How does a binder hold on to a surface where oily side chains lie close to charged ones? Covering the oily groups frees them from water, but covering a charge is costly unless the binder offers it a polar partner. This is the problem posed by a bacterial DUF2383 domain-containing protein, at a site made of helices and adjoining loops. The binder is a nanobody, numbered sequentially along its chain, as is the target.

Target sequence: MFRKLLSILRADIGKDGPVNAKNPLEIVKASYRDLCRLAEQIEDHAQKAPYPHVAQRLKLIAAEKRSIAGLLKDKMLSLGAHPEESKFDIKGGKNHWERIAKDIDDQRALENQFQEYAVLLAEQAPEISDLLERIVADQAHHRESLLDLLARADPQANLS

Starting nanobody: QVQLAESGGGLVQAGGSLRLSCAASGRSLSNGGGGWFRQAPGKERDFVAGIVFSLGRTYYADSVKGRFTITRDNYKNTLYLQMDSLKPEDTAVYYCKGYAYDDRRGAWIAVWGQGTLVTVSS

Structure prediction before any mutation:
């Protein structure tokens, strides 16, 4: 398990070209962008959800992620940088189950990346390292809520 | 490949109990979860109960909470649904679901059993 996780992290980082691991500002900017992308993705999936109460749960997750991203935005501003507006490529799916499954994958990847950044910054930027660790902890219930939604979703809905 | 086989359905009077089983054969779904859904005639398939193996947590539809219990026997690779205090509105075909992340495909996959009929008479 642990060695598989490290292998997965290296593959993901290498594919998307991670920022310089020793540059704390670039890590904050990338982390902000990644949170905003996932929030937008989950908001889009909420608009396509099959029931109002499911949509509401997804909208809450997205709103909480934007609030958490605000912490990174504030840190970025304190370091003299500005957030850049971005158009994100968000992942979809053929039905609700598939969209939630992709949200879970992205949530796990984001948690793993933030944990890797926190380790890399522990000595040179401990305040940012601590912030990233708190953000991972604050998001744990998002992953659990998405897993609950996956367990409840019909993978074959809207197929036939 | 994984196959799921349900058993334990049948006819029961209101207030009675049944226990459904879902035996998995083939590859394990240990990195995912399982659950039960049901479909009454003319209705969509609805969630009944689920278990997420990595969290060790169970989930229930509001309509069955307190009456139904999902459990897993890892040794037998079998998922159970204990159904107590059955009502006529519980009448449906019950389907077992298994799902997991498939490393080879880089995606979540899901499989269904063929279903077992539960009829609850008044």

All structures and effects described here come from computation rather than measurement, and real binding may differ. Each design makes replacements in the binder and is compared with the reference, the best design so far, which at first is the starting nanobody.

Does Y59→F + Y101→F + W108→G damage the interface with the target?

Prediction: Yes, binding likely suffers greatly. In the reference, binder Y59 in CDR2 rests against target D148, and binder Y101 in CDR3 against target D105. Binder W108, also in CDR3, covers target W97, A101 and L150 and hydrogen bonds to D105. Removing that side chain and both tyrosine hydroxyls leaves no reliable placement on the target. The lost tryptophan is a plausible cause, though this design does not isolate it.

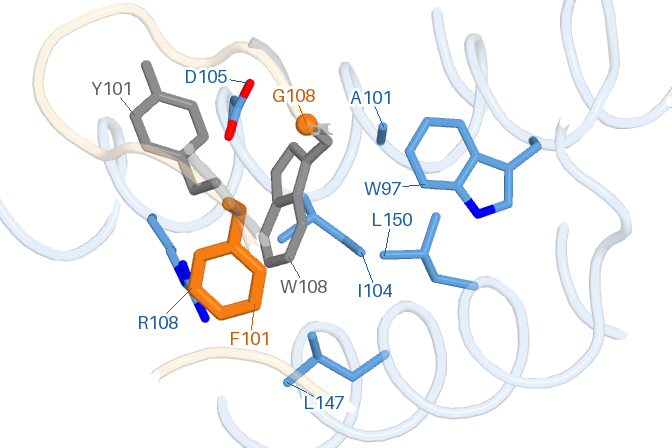
W108→G and Y101→F laid onto the reference pose near target W97, A101, D105 and L150, with old side chains gray, new ones orange and target residues blue. Here and below, any dashes link polar atoms that lie close in one sampled model; some don't hold up in repeat predictions, and the text doesn't count them.

Does R57→S + Y59→E + Y99→A make the association less stable?

Prediction: Yes, much less stable, and the binder's position becomes uncertain. Serine cannot reproduce the salt bridge from binder R57 in CDR2 to target E144, and glutamate at 59 would bring a negative charge toward target D148. Alanine removes the CDR3 ring that lies on target W97, L150 and A151. Any of these could contribute.

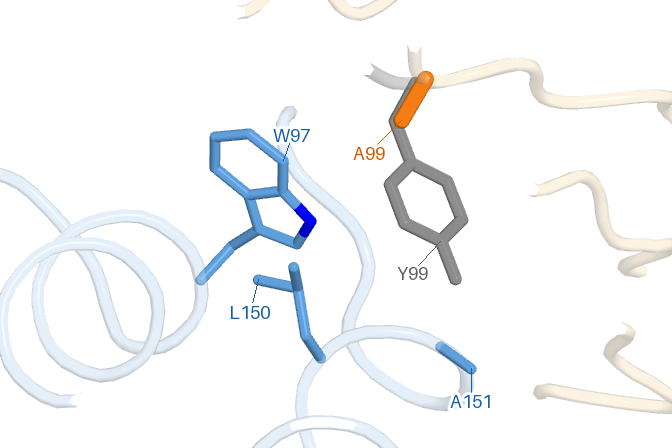
Y99→A laid onto the reference pose beside target W97, L150 and A151.

Does W108→V weaken or strengthen binding?

Prediction: It weakens binding sharply, leaving no dependable pose. Valine is hydrophobic, but probably too short to span target W97, A101 and L150, and it has no side-chain donor for target D105. Because this replacement comes alone, it shows how heavily the modelled interface relies on the binder's tryptophan.

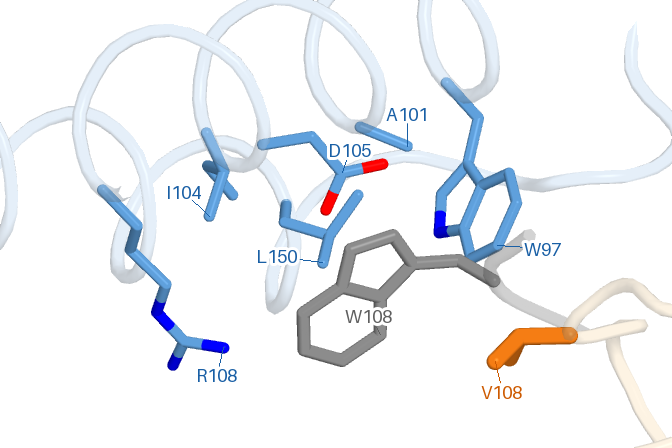
W108→V laid onto the reference pose among target W97, A101, D105 and L150.

Is the interaction likely to be reinforced by L55→R + I109→M + A110→Y?

Prediction: No, it is likely to be badly undermined, with no clear binding arrangement. Binder L55 in CDR2 sits against target E144 and L147. In CDR3, I109 only grazes target W97, while A110 fits against target W97 and P155. Arginine might pair with E144 but would suit L147 poorly, and tyrosine may be too bulky for the alanine's space. Their effects cannot be separated here.

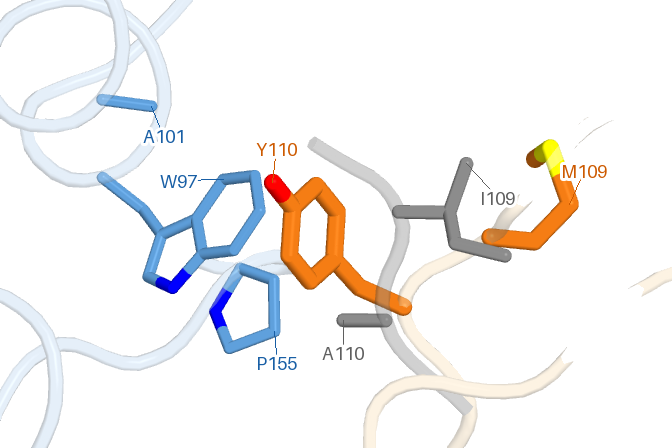
A110→Y and I109→M laid onto the reference pose near target W97, A101 and P155.

Does Y99→F harm the interface?

Prediction: No, it likely benefits binding. The binder's new ring covers target W97, L150 and A151, just as tyrosine does. Nearby, binder W108 trades its contact with target W97 for one with L147. The tyrosine hydroxyl shows no hydrogen bond to the target, so removing it may spare the cost of burying an unpaired polar group. This design becomes the reference, carrying F99 forward.

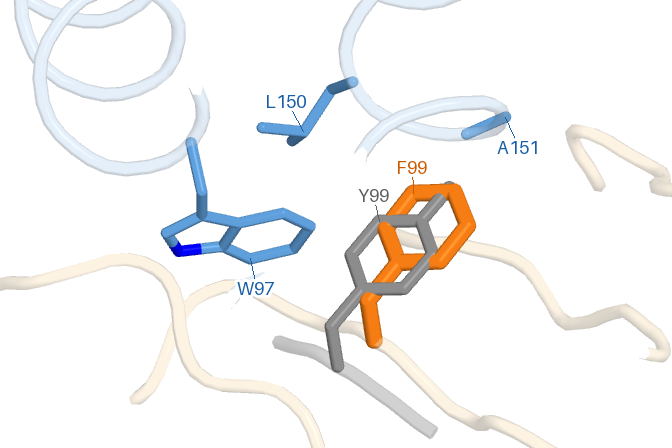
Y99→F beside target W97, L150 and A151.

Does S54→L + L55→Y + W108→L destabilize the association?

Prediction: Yes, severely, and no convincing complex emerges. In CDR2, larger side chains replace binder S54, which brushes target L147, and L55, which rests on target E144 and L147. Binder W108 in this reference covers target A101, I104, L147 and L150 and hydrogen bonds to D105. Leucine offers neither its broad face nor its donor. That fits the valine result, although crowding in CDR2 may also matter.

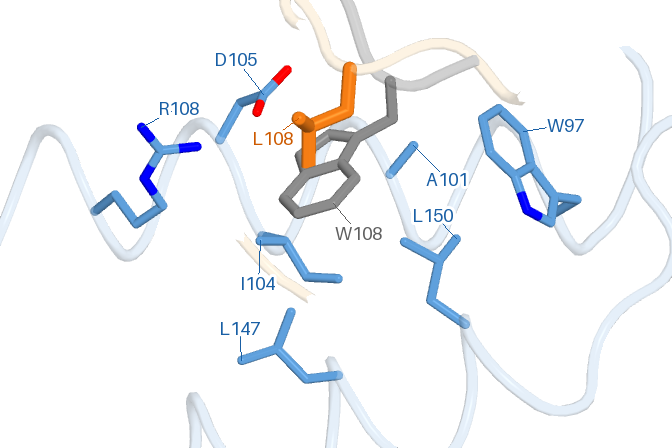
W108→L with target A101, I104, D105, L147 and L150.

Does I109→V strengthen binding or weaken it?

Prediction: Neither; binding is about steady. Both side chains make only glancing contact with target W97, so isoleucine's extra carbon appears to contribute little at this edge of the interface. The reference keeps I109.

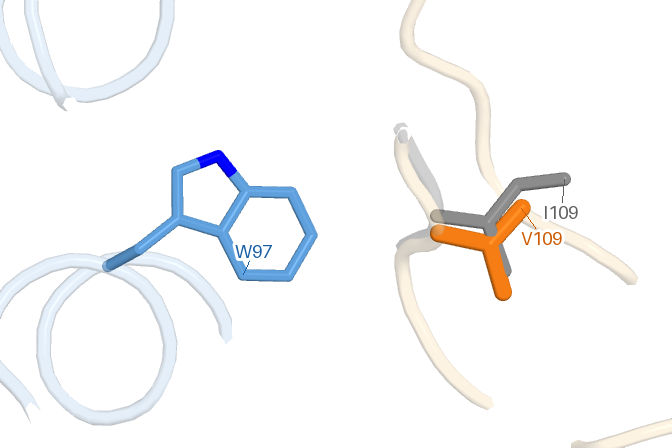
I109→V next to target W97.

Is S54→N likely to reinforce the interaction?

Prediction: No, it likely undermines it. Binder S54 just reaches target L147, whereas asparagine makes no lasting contact with the target. So faint a contact hardly explains the decline, and an effect on the shape of CDR2 is only a possibility. The reference keeps serine.

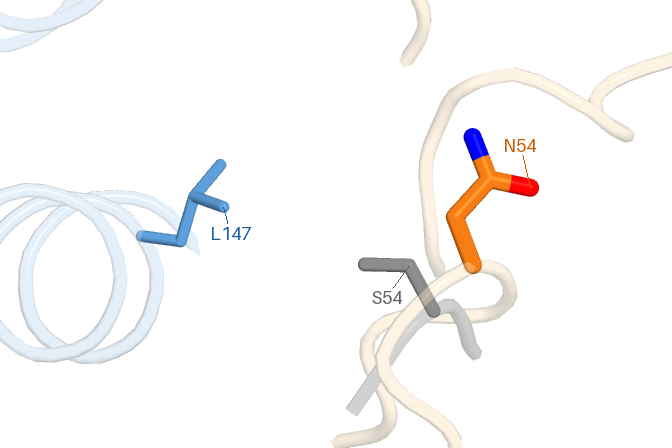
S54→N near target L147.

Does V52→I + R104→S + I109→V damage the interface?

Prediction: No, binding likely holds about level. At binder position 52 in CDR2, isoleucine lies against target L147 as valine does, preserving a hydrophobic pairing. Binder position 104 in CDR3 has no stable target contact with either side chain, and 109 still only skims target W97. With no clear gain, none of these is carried forward.

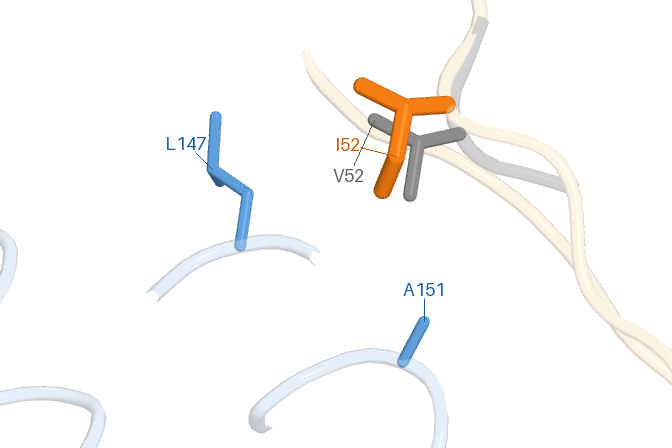
V52→I beside target L147 and A151.

Does A110→P make the complex less stable?

Prediction: Yes, far less stable, with no trustworthy pose. Binder A110 nestles against target W97 and P155. Proline is also nonpolar, but its ring adds bulk, restricts the backbone and removes the backbone NH, any of which could disturb CDR3. Together with the earlier design containing tyrosine here, this suggests little tolerance for departures from alanine.

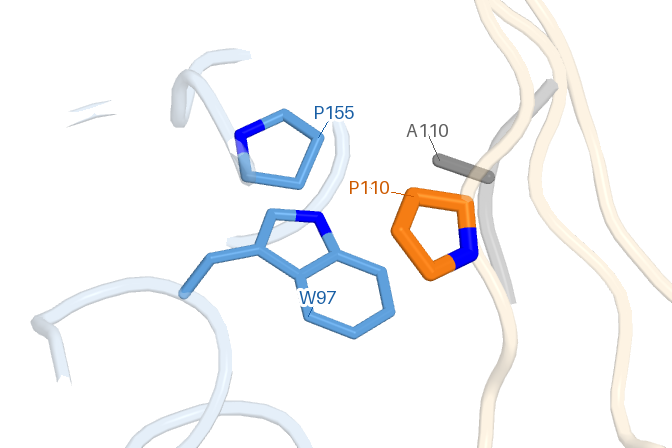
A110→P between target W97 and P155.

Does L55→V + Y59→N + K97→R weaken or strengthen binding?

Prediction: It strengthens binding. Binder V55 gives up target L147 and only brushes E144. N59 exchanges tyrosine's packing on target D148 for light contact with target R57, D148 and R152, while the binder's own R57 gains packing and a salt bridge with D148. The smaller neighbors may give that arginine room to reach the acid.

At the base of CDR3, binder R97 keeps lysine's hydrogen bonds to the backbone of target A151 and A153, but loses the one to L150 and the packing on target W97 and P155. Binder W112 in the framework also loses its packing on target P155 and its hydrogen bond to Q156. The new salt bridge may outweigh these losses, though no single replacement can take the credit. All three enter the reference.

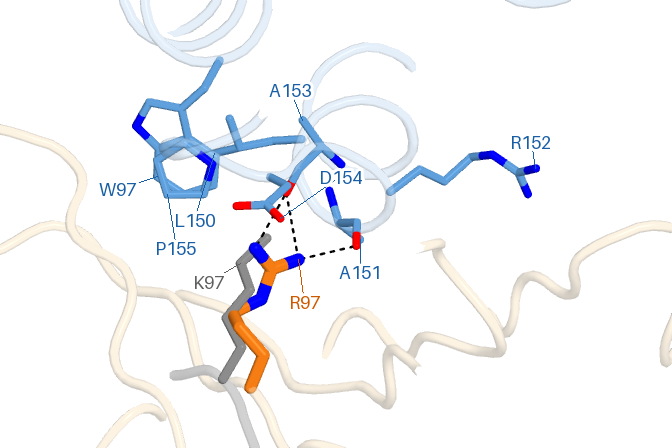
K97→R beside target L150, A151, A153 and P155.

Is the interaction likely to be reinforced by W108→F?

Prediction: No, it is likely undermined. Phenylalanine still covers target W97, I104, L147 and L150, but loses A101 and the hydrogen bond to D105. A flat aromatic ring apparently preserves the pose where valine cannot, while tryptophan adds reach and an NH for the acid. The reference keeps W108.

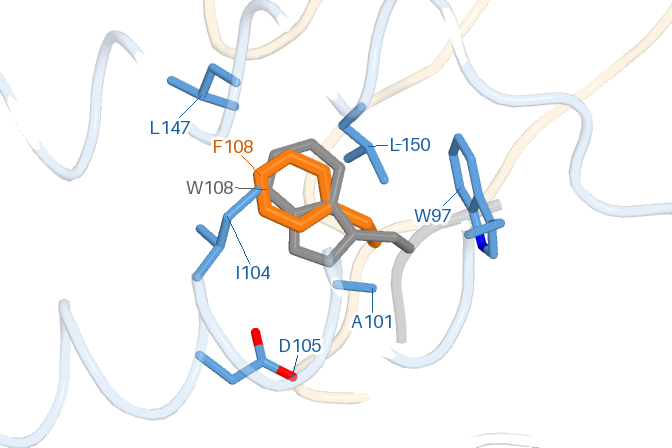
W108→F among target W97, A101, I104, D105, L147 and L150.

Does R57→D + Y101→K + W108→Y harm the interface?

Prediction: Yes, binding likely suffers greatly. Binder D57 forfeits the salt bridge to target D148 and puts a negative charge near target E144. Binder Y108 retains tryptophan's packing partners but not its hydrogen bond to target D105. There are gains too: binder K101 forms a salt bridge with D105, which tyrosine only grazes, and binder N59 packs against and hydrogen bonds to target R152. Charge repulsion and the lost bonds plausibly outweigh them, and the reference stands.

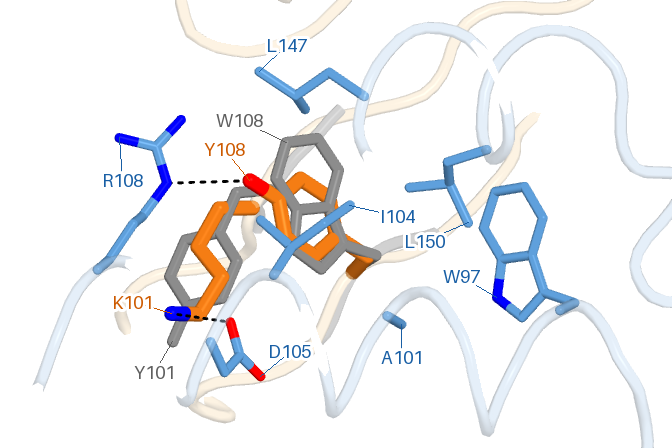
W108→Y and Y101→K near target W97, A101, I104, D105 and L150.

Does N59→Y + R97→K + A100→G make the association less stable?

Prediction: Yes, much less stable. Binder Y59 again rests on target D148, and K97 regains the hydrogen bond to the backbone of target L150. However, binder R57 loses its packing and salt bridge with D148, and F99 loses target W97. Binder position 100 in CDR3 has no lasting target contact either way. The pattern fits tyrosine keeping R57 away from D148, though the replacements are not tested separately. None is kept from this design.

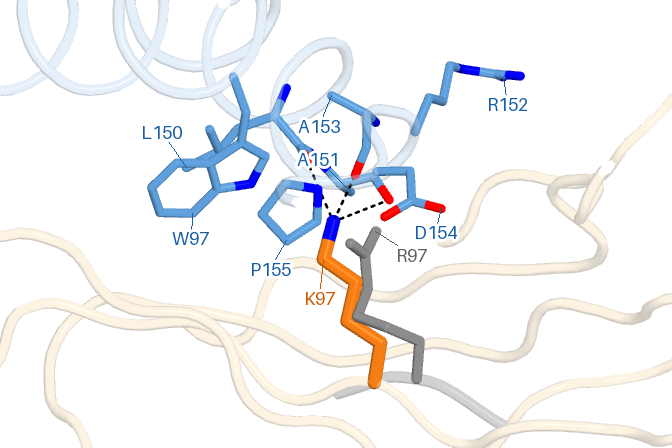
R97→K beside target L150, A151 and A153.

Does G34→A + F53→Y + A100→G strengthen binding or weaken it?

Prediction: It strengthens binding. These binder positions, in CDR1, CDR2 and CDR3 respectively, make no persistent target contact before or after. Binder R57 even loses its packing on target D148, though it keeps the salt bridge, and A110 loses target W97. The contacts do not explain the gain, which might arise from loop shape. G100 thus appears in both a poorer and a better design, leaving its own effect unknown. All three replacements are kept.

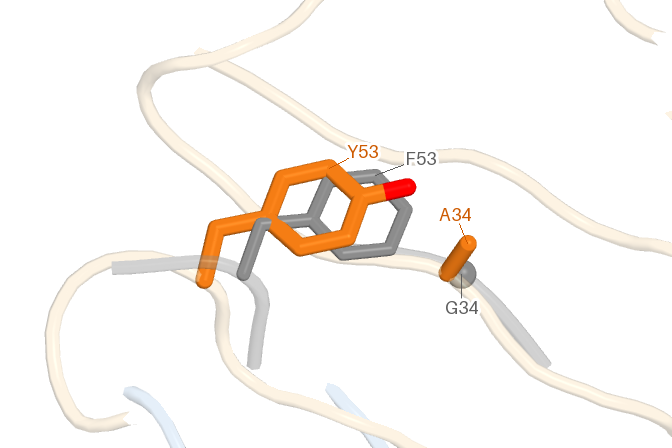
G34→A and F53→Y, with no target residue close enough to be drawn.

That design is the best overall. It carries G34→A + F53→Y + L55→V + Y59→N + K97→R + Y99→F + A100→G, has a confidently modelled interface and is predicted to bind far better than the starting nanobody.

Final nanobody: QVQLAESGGGLVQAGGSLRLSCAASGRSLSNGGAGWFRQAPGKERDFVAGIVYSVGRTNYADSVKGRFTITRDNYKNTLYLQMDSLKPEDTAVYYCRGFGYDDRRGAWIAVWGQGTLVTVSS

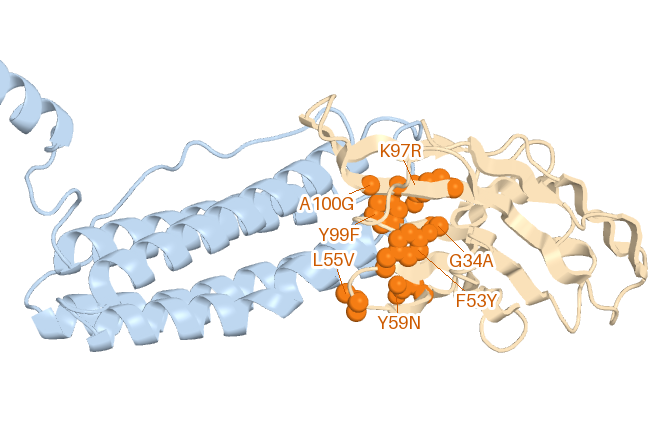
The whole final complex, with the target pale blue, the binder pale orange and side chains that differ from the start as orange spheres.

What does this target want from a binder? The predictions favor aromatic cover for its hydrophobic patch: tryptophan at binder 108, spanning target W97, A101, I104, L147 and L150 while hydrogen bonding to D105, and phenylalanine at binder 99, over target W97, L150 and A151. In the best model, binder V52 adds packing on target L147 and D148, and framework F37 and F47 cover the stretch from target A151 to A153.

Around this patch, the favored design supplies polar partners. Binder R57 forms a salt bridge with target D148, and N59 hydrogen bonds to the same acid. Binder R97 bonds to the backbone of target A151 and A153, while framework R45 pairs with target D154 and hydrogen bonds to Q156.

The predictions also favor keeping serine at binder 54 and alanine at 110, and they tolerate conservative changes at 52 and 109. They argue against a smaller side chain at 108 and proline at 110 and, less directly, against bulk at 110 or negative charge facing target E144 and D148.